Engineer: The target is an Imm8 family immunity protein from Bacillaceae: MSLEIKDYDASGFLEIEELHNLKYEGDIEFHFYLTLTIGNKGTDSGDLFSILVMTPMANQDYSINKHEKHYLIKYGDNWETIYNSLSEIVKSCSADSWAESVRKLSKHFRWEYEGIR

The starting antibody Fv, numbered sequentially along its heavy (H:) and light (L:) chains, is: VH: EVQLQESGPSLVKPSQTLSLTCSVTGDSITRSWYSWIRKFPGNKLEYMGYISKSGAQFYHPSLKSRISITRDTSKNQYYLQLNSVTTEDTATYYCARRNGYYWGQGTSVTVSS VL: DIVLTQSPATLSVTPGDSVSLSCRASQSSILFLHWYQQKSHESPRLLIKYANKLLSGIPSRFSGSGSGTDFTLSINSVETEDFGMYFCQQQEFWKYTFGGGTKLEIK

Predicted starting complex, target first:
Amino acid sequence: MSLEIKDYDASGFLEIEELHNLKYEGDIEFHFYLTLTIGNKGTDSGDLFSILVMTPMANQDYSINKHEKHYLIKYGDNWETIYNSLSEIVKSCSADSWAESVRKLSKHFRWEYEGIR
Amino acid sequence: EVQLQESGPSLVKPSQTLSLTCSVTGDSITRSWYSWIRKFPGNKLEYMGYISKSGAQFYHPSLKSRISITRDTSKNQYYLQLNSVTTEDTATYYCARRNGYYWGQGTSVTVSS
Amino acid sequence: DIVLTQSPATLSVTPGDSVSLSCRASQSSILFLHWYQQKSHESPRLLIKYANKLLSGIPSRFSGSGSGTDFTLSINSVETEDFGMYFCQQQEFWKYTFGGGTKLEIK
């Protein structure tokens, strides 16, 4: 399979286009959930996966996360660099079957059916 | 300005399928995620599910076996089907854009014999 | 699953009073709490996102506070247009949960 991100949404933004204003230059606390539709290239469908995107300062906040799947924002990141990093992770999870691909994806993201099967 | 309007029957018999339409103006339904939310008697709200920009669906686990959300991009409409309804499905049904920033006016549906 | 408990269920006040509406979560992992208002015969509308971020166009008499498990919506000097239902809502990944609501009504 050749995995790709089909679309995404992010919590806490009135319009998704606001992500393009994101630029991390240090010394801020910031986080959001990113929900991704991930599927095989050439299909119109996929499953939902989610990840917490957060700054290092947000990651130090004990109330936020000990065990949540997350992407740690790096100095100089903007939305494009974050998206590209996540897209490379998704592509690296490609395998011969959907089941194996999901097993790899579940190491990085929370799958919508996680804990059900 | 984005506007959403629900349409469909106000009365459905038990065991039948509830079918609702959301007509969207002011935005293309392929530019955002769209959802169905219902409000029960007693003012309890429940997200039922949504359809993403690319057509992926999420459904509330309690409804997953009997719900379907679909769309027709040429009509700029998306749809709810809820199979095998019972009186517990009596509610006001809303369509909504994203995290509920834009809501339709709601349509009241009674399930009764 | 996270349960949101709103209290009181009904709050009867006179215009000009200041009030606080409570939303309590069953777990302390709430990251994104939002507040909605629904007036009679209207659809719900978003007032406050992220517990304390007031949306553009919402009067400044509304404010939100709290973290962890305890969240509060405050209305300073209630106006007649404020009567209706108030719901808290949280997002856990792609799941959305609403509280049971508080009805703000005229005394």
């Amino acid at each position: 399979m050749s995995l790709e991100i089909k679309d995404y949404d992010a919590s806490g933004f009135l319009e998704i286009e606001e992500l393009h204003n994101l630029k991390y230059e240090g010394d801020i606390e910031f986080h959001f959930y990113l929900t991704l539709t991930i599927g095989n290239k050439g299909t119109d469908s996929g499953d939902l996966f989610s990840i917490l995107v957060m700054t290092p300062m947000a990651n130090q906040d004990y109330s936020i996360n000990k065990h949540e799947k997350h992407y740690l924002i790096k100095y100089g990141d903007n939305w494009e660099t974050i998206y590209n990093s996540l897209s490379e992770i998704v592509k690296s999870c490609s395998a011969d079957s959907w089941a194996e691909s999901v097993r790899k994806l579940s190491k990085h993201f929370r799958w919508e059916y996680e804990g059900i099967r | 300005e984005v506007q959403l309007q629900e349409s469909g029957p106000s009365l459905v018999k038990p065991s039948q399928t509830l079918s609702l339409t959301c007509s969207v103006t002011g935005d293309s339904i392929t530019r955002s995620w769209y959802s169905w939310i219902r409000k029960f008697p007693g003012n309890k709200l429940e997200y039922m599910g949504y359809i993403s920009k690319s057509g992926a669906q999420f459904y509330h686990p309690s409804l997953k076996s009997r719900i379907s959300i679909t769309r027709d991009t040429s009509k700029n409409q998306y749809y709810l089907q809820l199979n095998s309804v019972t009186t517990e499905d009596t509610a006001t049904y809303y369509c909504a854009r994203r995290n509920g920033y834009y809501w339709g006016q709601g349509t009241s549906v009674t399930v009764s014999s | 699953d996270i349960v949101l408990t709103q209290s009181p269920a009904t709050l009867s006040v006179t215009p000009g009073d200041s009030v606080s509406l409570s939303c309590r979560a069953s777990q302390s992992s709430i990251l994104f709490l939002h507040w909605y208002q629904q007036k009679s015969h209207e659809s719900p509308r978003l007032l406050i996102k992220y517990a304390n971020k007031l949306l553009s166009g919402i009067p400044s008499r509304f404010s939100g506070s709290g973290s962890g498990t305890d969240f509060t919506l405050s209305i300073n000097s209630v106006e007649t247009e404020d009567f209706g239902m108030y719901f808290c809502q949280q997002q856990e990944f792609w799941k959305y949960t609403f509280g049971g609501g508080t009805k703000l009504e005229i005394k």

Analyst: All structures and binding changes here are computed predictions, not measurements.

Engineer: Does the first step, H:p.Tyr101Asn in CDR-H3, improve binding over the starting design?

Analyst: No, predicted binding declines. H:Tyr101 rests against target Leu14, whereas asparagine only grazes Glu15, and the antibody shifts position. The small polar side chain is probably poor cover for leucine.

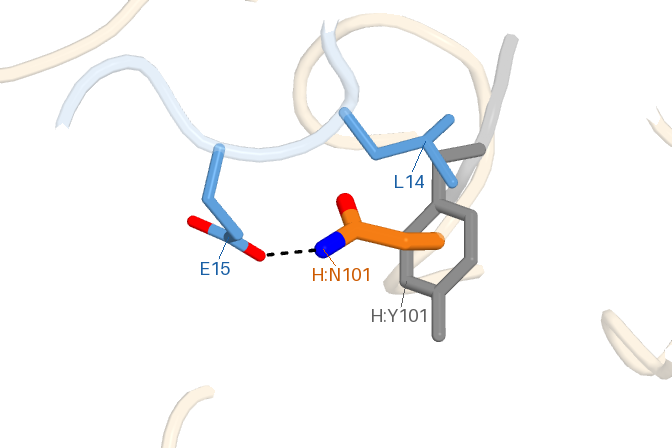
H:p.Tyr101Asn beside target Leu14 and Glu15, with the old side chain gray, the new one orange and target residues blue. In every panel, a dashed line is a polar contact in that particular model; the text counts only contacts that most of the models share.

Engineer: Does L:p.Phe93Tyr in CDR-L3 improve recognition?

Analyst: Yes, modelled recognition improves. The ring still lies against target Tyr33, Ser50 and Arg110, and a simple contact with Glu68 becomes a hydrogen bond. The added hydroxyl plausibly suits that carboxylate. This becomes the working design.

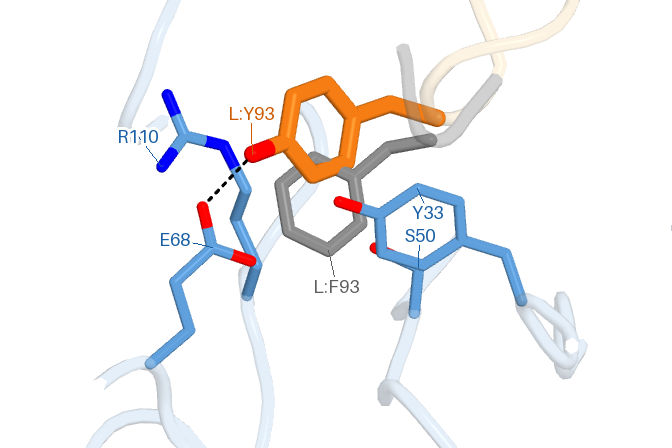
L:p.Phe93Tyr with target Tyr33, Ser50, Glu68 and Arg110.

Engineer: Do H:p.Ser52Thr and H:p.Ala56Thr, together in CDR-H2, favour binding or disfavour it?

Analyst: They are predicted to favour it, and both carry forward. H:Thr52 keeps serine's hydrogen bond to target Asp7. Alanine hardly reaches target Thr37, while H:Thr56 fits against it and Leu48. Fuller packing may help, but neither mutation can take sole credit.

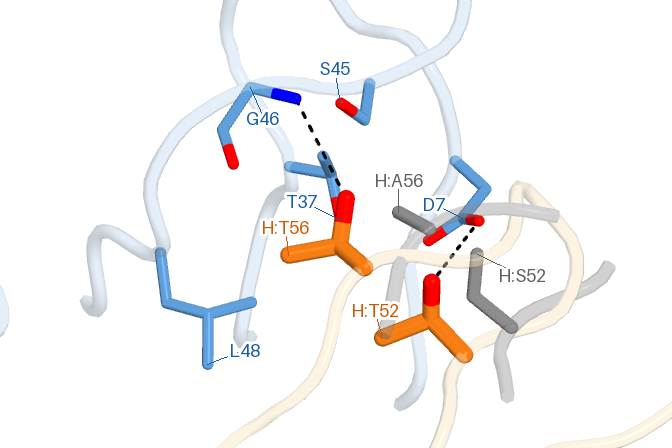
H:p.Ser52Thr and H:p.Ala56Thr with target Asp7, Thr37 and Leu48.

Engineer: Is L:p.Trp94Phe in CDR-L3 an upgrade?

Analyst: Yes, a predicted upgrade, and it stays. Phenylalanine retains tryptophan's contacts with target Ser50, Arg110, Trp111 and Glu112, and adds Thr35, Leu48 and Phe49. The smaller ring seems to settle more fully against these strand residues.

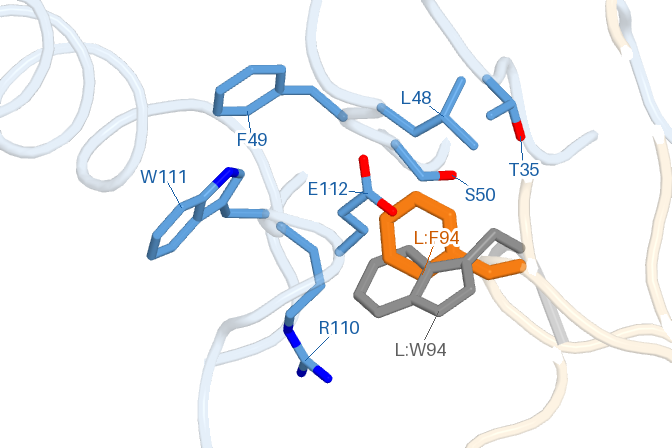
L:p.Trp94Phe with target Thr35, Leu48, Phe49, Ser50 and Arg110 to Glu112.

Engineer: Gain, loss or no change from H:p.Ser54Ala in CDR-H2?

Analyst: No change is predicted, so serine remains. Alanine loses the side-chain hydrogen bond and packing with target Asp7 but keeps the backbone bond. The hydroxyl appears dispensable, perhaps because H:Thr52 also engages Asp7.

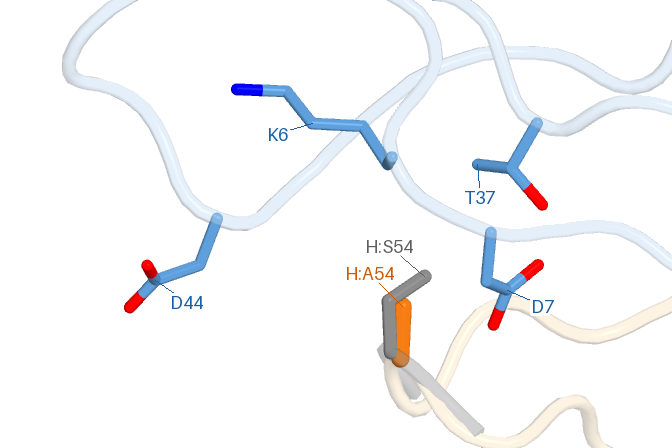
H:p.Ser54Ala with target Lys6, Asp7, Thr37 and Asp44.

Engineer: Does pairing H:p.Arg97Lys in CDR-H3 with L:p.Tyr50Lys in CDR-L2 improve on the working design?

Analyst: No, computed binding is on a par, and neither is kept. H:Lys97 preserves the salt bridge to target Glu15, and L:Lys50 meets target Gly12 as tyrosine does. Each seems to cover its predecessor's role, though opposing effects could cancel.

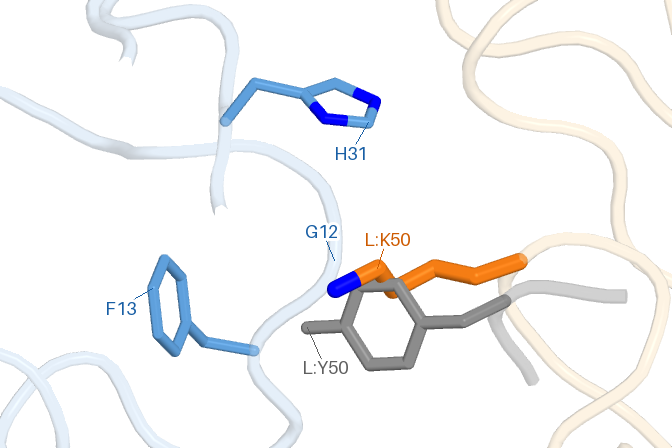
L:p.Tyr50Lys with target Gly12, Phe13 and His31.

Engineer: Does H:p.Tyr101Glu improve recognition?

Analyst: No, predicted recognition worsens. Glutamate still touches target Leu14 but brings negative charge close to Glu15. Repulsion is plausible, although neutral asparagine also fares worse, so losing the ring may matter too.

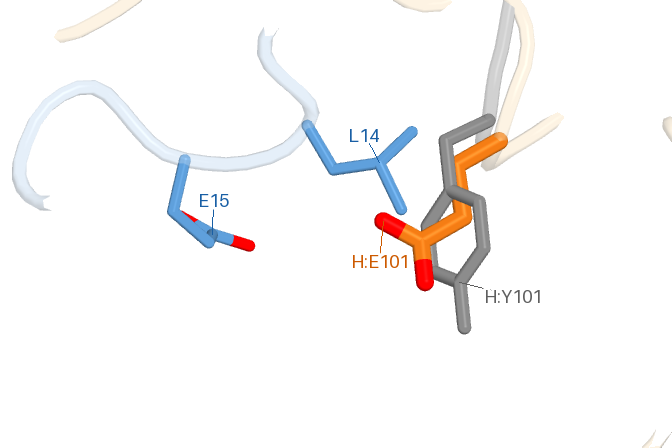
H:p.Tyr101Glu with target Leu14 and Glu15.

Engineer: Which way does binding go with H:p.Arg98His in CDR-H3 plus L:p.Phe94Gln?

Analyst: The pair strongly disfavours predicted binding. Histidine gives up arginine's salt bridge to target Asp9 and only brushes the nearby residues. Glutamine trades the ring's broad packing for a hydrogen bond to target Ser50. The bridge from H:Arg97 to target Glu15 also disappears. This step cannot apportion the damage.

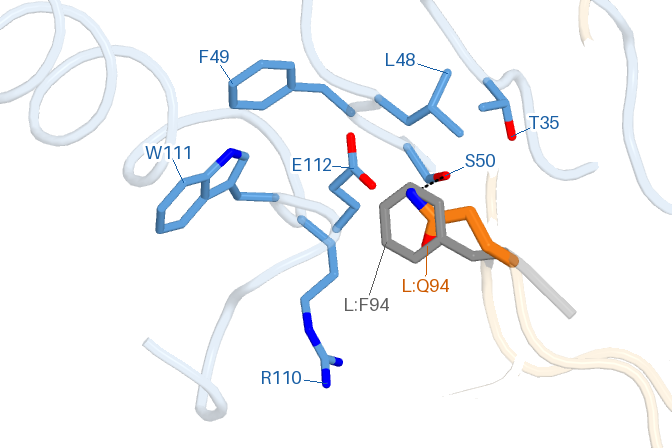
L:p.Phe94Gln with target Thr35, Leu48, Phe49, Ser50 and Arg110 to Glu112.

Engineer: Is H:p.Ser54Thr with H:p.Arg97Ser an upgrade?

Analyst: No, a predicted downgrade. H:Thr54 reproduces serine's contacts with target Asp7, but H:Ser97 loses the Glu15 salt bridge and finds no lasting partner. The missing charge is the likelier cause, though both positions change at once.

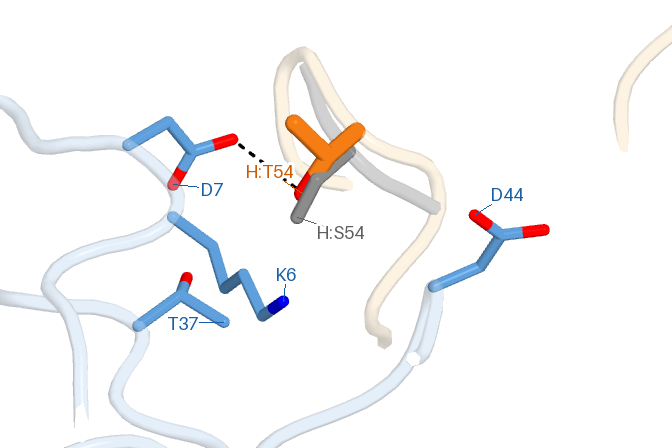
H:p.Ser54Thr with target Lys6, Asp7, Thr37 and Asp44.

Engineer: Gain, loss or no change from H:p.Arg97Val?

Analyst: A predicted loss. Short, uncharged valine cannot replace the salt bridge to target Glu15 and makes no stable contact. Alongside the lysine and serine variants, this suggests the position needs a long, positive side chain.

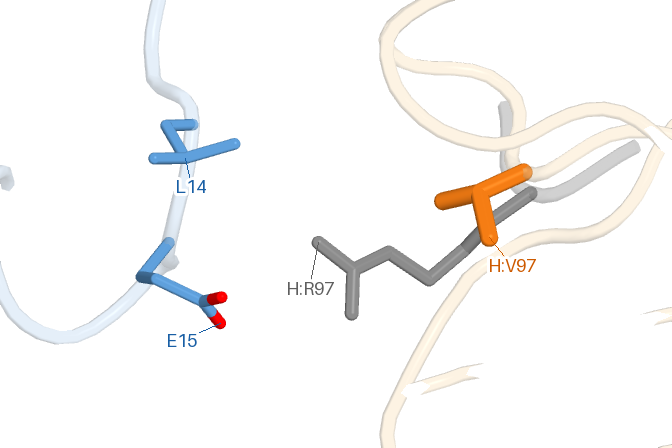
H:p.Arg97Val with target Leu14 and Glu15.

Engineer: Does L:p.Phe32Leu in CDR-L1 bind better than the working design?

Analyst: Yes, predicted binding improves, and leucine is adopted. Phenylalanine leans on target His31 and Phe32, while leucine sits against Ser11, Gly12 and Tyr33. New hydrogen bonds link H:Asn99 and the L:Gln91 backbone to target Ser11, and L:Glu92 to target Tyr33. Less bulk may let the surrounding loops seat better.

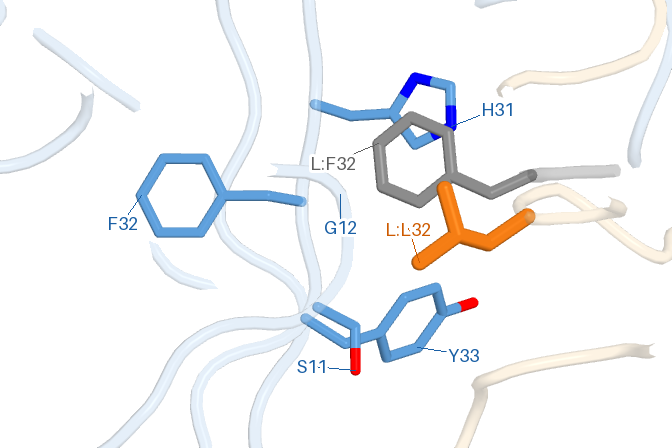
L:p.Phe32Leu with target Ser11, Gly12, His31, Phe32 and Tyr33.

Engineer: Does H:p.Thr56Asn improve recognition?

Analyst: No, modelled recognition is unaffected, and threonine stays. Asparagine keeps target Thr37, leaves Leu48, touches Ser45 and Gly46, and hydrogen bonds to the backbone of Asp44 and Gly46. Polar contacts apparently offset the lost hydrophobic one.

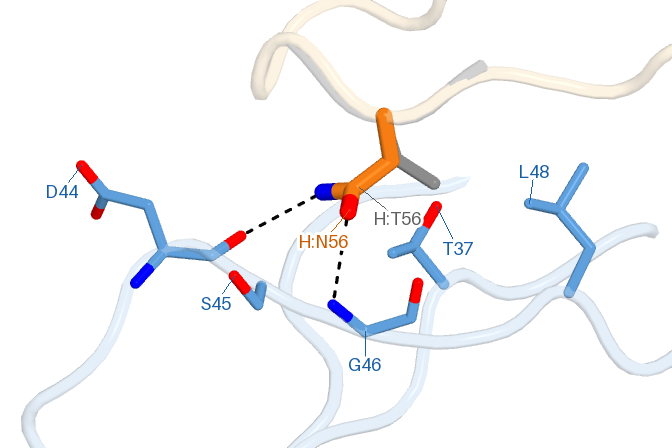
H:p.Thr56Asn with target Thr37, Asp44, Ser45, Gly46 and Leu48.

Engineer: Does H:p.Ser54Thr alone favour binding or disfavour it?

Analyst: Neither, by the prediction, so it is not kept. Threonine makes the same hydrogen bonds and packing with target Asp7 as serine. That points further to H:p.Arg97Ser as the cause of the earlier pair's decline.

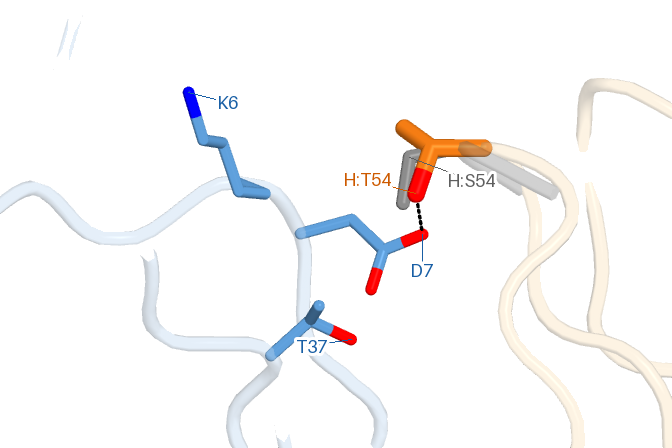
H:p.Ser54Thr with target Lys6, Asp7 and Thr37.

Engineer: Is H:p.Thr52Arg an upgrade?

Analyst: No, a computed downgrade. Threonine hydrogen bonds to target Asp7. Despite its complementary charge, arginine instead bonds to Thr37 and lies along Leu48, while H:Thr56 loses its contact with target Thr37. Arginine is probably too long for a spot that serine and threonine fit.

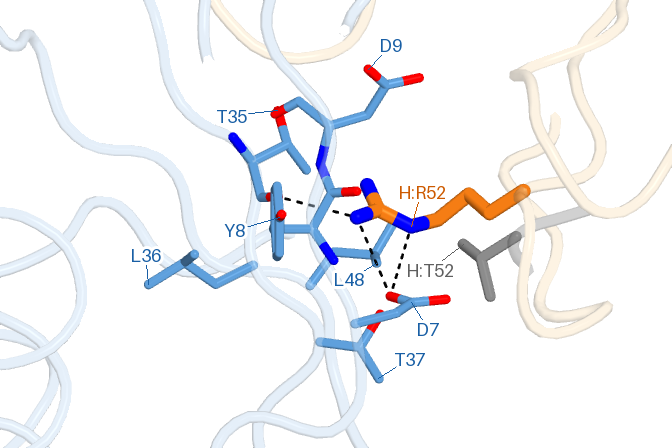
H:p.Thr52Arg with target Asp7, Thr35, Thr37 and Leu48.

Engineer: Gain, loss or no change from L:p.Ser29Leu in CDR-L1?

Analyst: A loss is expected. Serine hydrogen bonds to the backbone of target Ser63, while leucine has no hydroxyl and no consistent contact. L:Ile30 also takes over contacts with target His31 and Leu52 from L:Leu31, so the loop may be sitting less favourably.

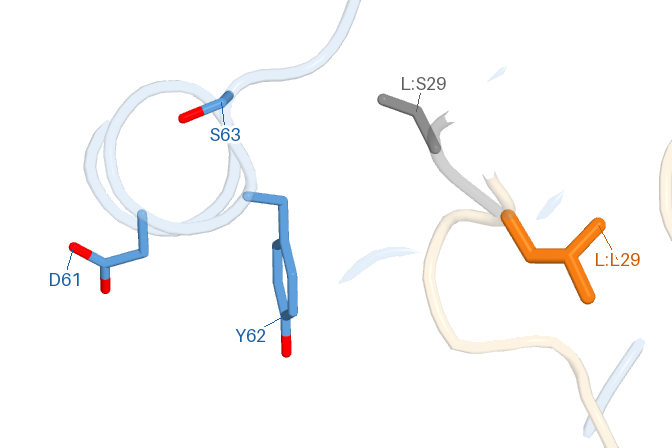
L:p.Ser29Leu with target Asp61, Tyr62 and Ser63.

Engineer: Does H:p.Asn99Tyr in CDR-H3, combined with L:p.Phe94Gln, improve binding?

Analyst: No, predicted binding is level, and the working design stands. Asparagine bonds to target Ser11, while tyrosine lies along Asp9 to Ser11 and bonds to the backbone of Ala10 and Ser11. L:Gln94 packs less widely than phenylalanine but now hydrogen bonds to target Ser50 and the backbone of Leu48 and Arg110. Either glutamine is tolerable in this arrangement or tyrosine compensates for it.

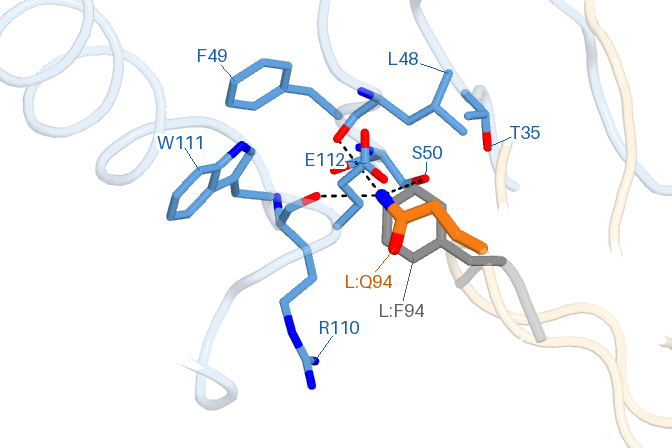
L:p.Phe94Gln with target Thr35, Leu48, Phe49, Ser50 and Arg110 to Glu112.

Engineer: Does H:p.Asn99Arg improve recognition?

Analyst: No, predicted recognition worsens. Arginine swaps the hydrogen bond to target Ser11 for a salt bridge to Asp9 and contacts with Ser11, Phe13, Leu14 and Ile16. Meanwhile, CDR-H2 loses hydrogen bonds to target Asp7 and Tyr8. The local gains don't explain the result, but those distant losses might.

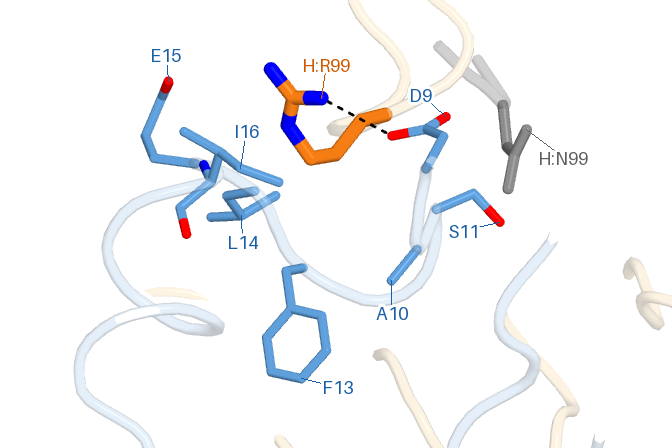
H:p.Asn99Arg with target Asp9 to Ser11 and Phe13 to Ile16, the old binder overlaid on the new pose.

Engineer: Does H:p.Arg98Lys favour binding or disfavour it?

Analyst: It disfavours modelled binding. Lysine keeps the salt bridge to target Asp9 but loses arginine's hydrogen bonds to the backbone of Ala10, Phe13 and Leu14. Charge alone seems insufficient, since arginine's branched guanidinium can donate to several carbonyls along this loop.

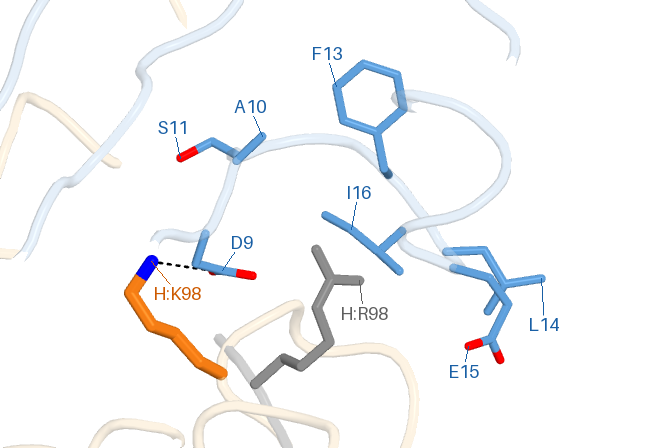
H:p.Arg98Lys with target Asp9, Ala10, Phe13 and Leu14.

Engineer: Which design is best overall?

Analyst: The one carrying H:p.Ser52Thr, H:p.Ala56Thr, L:p.Phe32Leu, L:p.Phe93Tyr and L:p.Trp94Phe. It is predicted to bind far better than the start, with a confidently modelled interface.

Its sequence is: VH: EVQLQESGPSLVKPSQTLSLTCSVTGDSITRSWYSWIRKFPGNKLEYMGYITKSGTQFYHPSLKSRISITRDTSKNQYYLQLNSVTTEDTATYYCARRNGYYWGQGTSVTVSS VL: DIVLTQSPATLSVTPGDSVSLSCRASQSSILLLHWYQQKSHESPRLLIKYANKLLSGIPSRFSGSGSGTDFTLSINSVETEDFGMYFCQQQEYFKYTFGGGTKLEIK

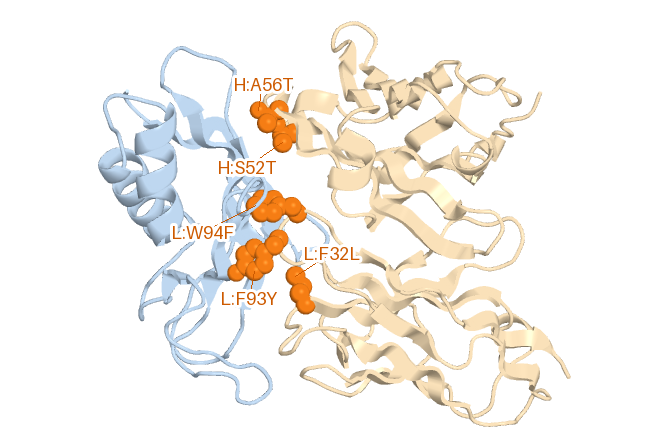
The whole final complex, with the target pale blue, the binder pale orange and side chains that differ from the start as orange spheres.

Engineer: What does this target want from a binder?

Analyst: Around target Asp9 to Glu15, the predictions favour precisely placed positive charge: H:Arg98 for Asp9 and the loop backbone, and arginine, or possibly lysine, at H:97 for Glu15. They also favour H:Tyr101 over target Leu14 and the compact L:Leu32 beside target Ser11 and Gly12.

On the target's strands, they favour L:Phe94 against Thr35 and Leu48 to Ser50, and L:Tyr93 against Tyr33 with its hydroxyl reaching Glu68. Small hydroxyl side chains suit H:52 at target Asp7 and L:29 at target Ser63. H:54 accepts serine, alanine or threonine, and H:56 threonine or asparagine.

The predictions argue against removing the charge at H:97, replacing H:Arg98 even with lysine, putting asparagine or glutamate at H:101, or putting leucine at L:29. They also discourage arginine at H:52 or H:99, where an acidic neighbour on the target is not enough to make added positive charge pay.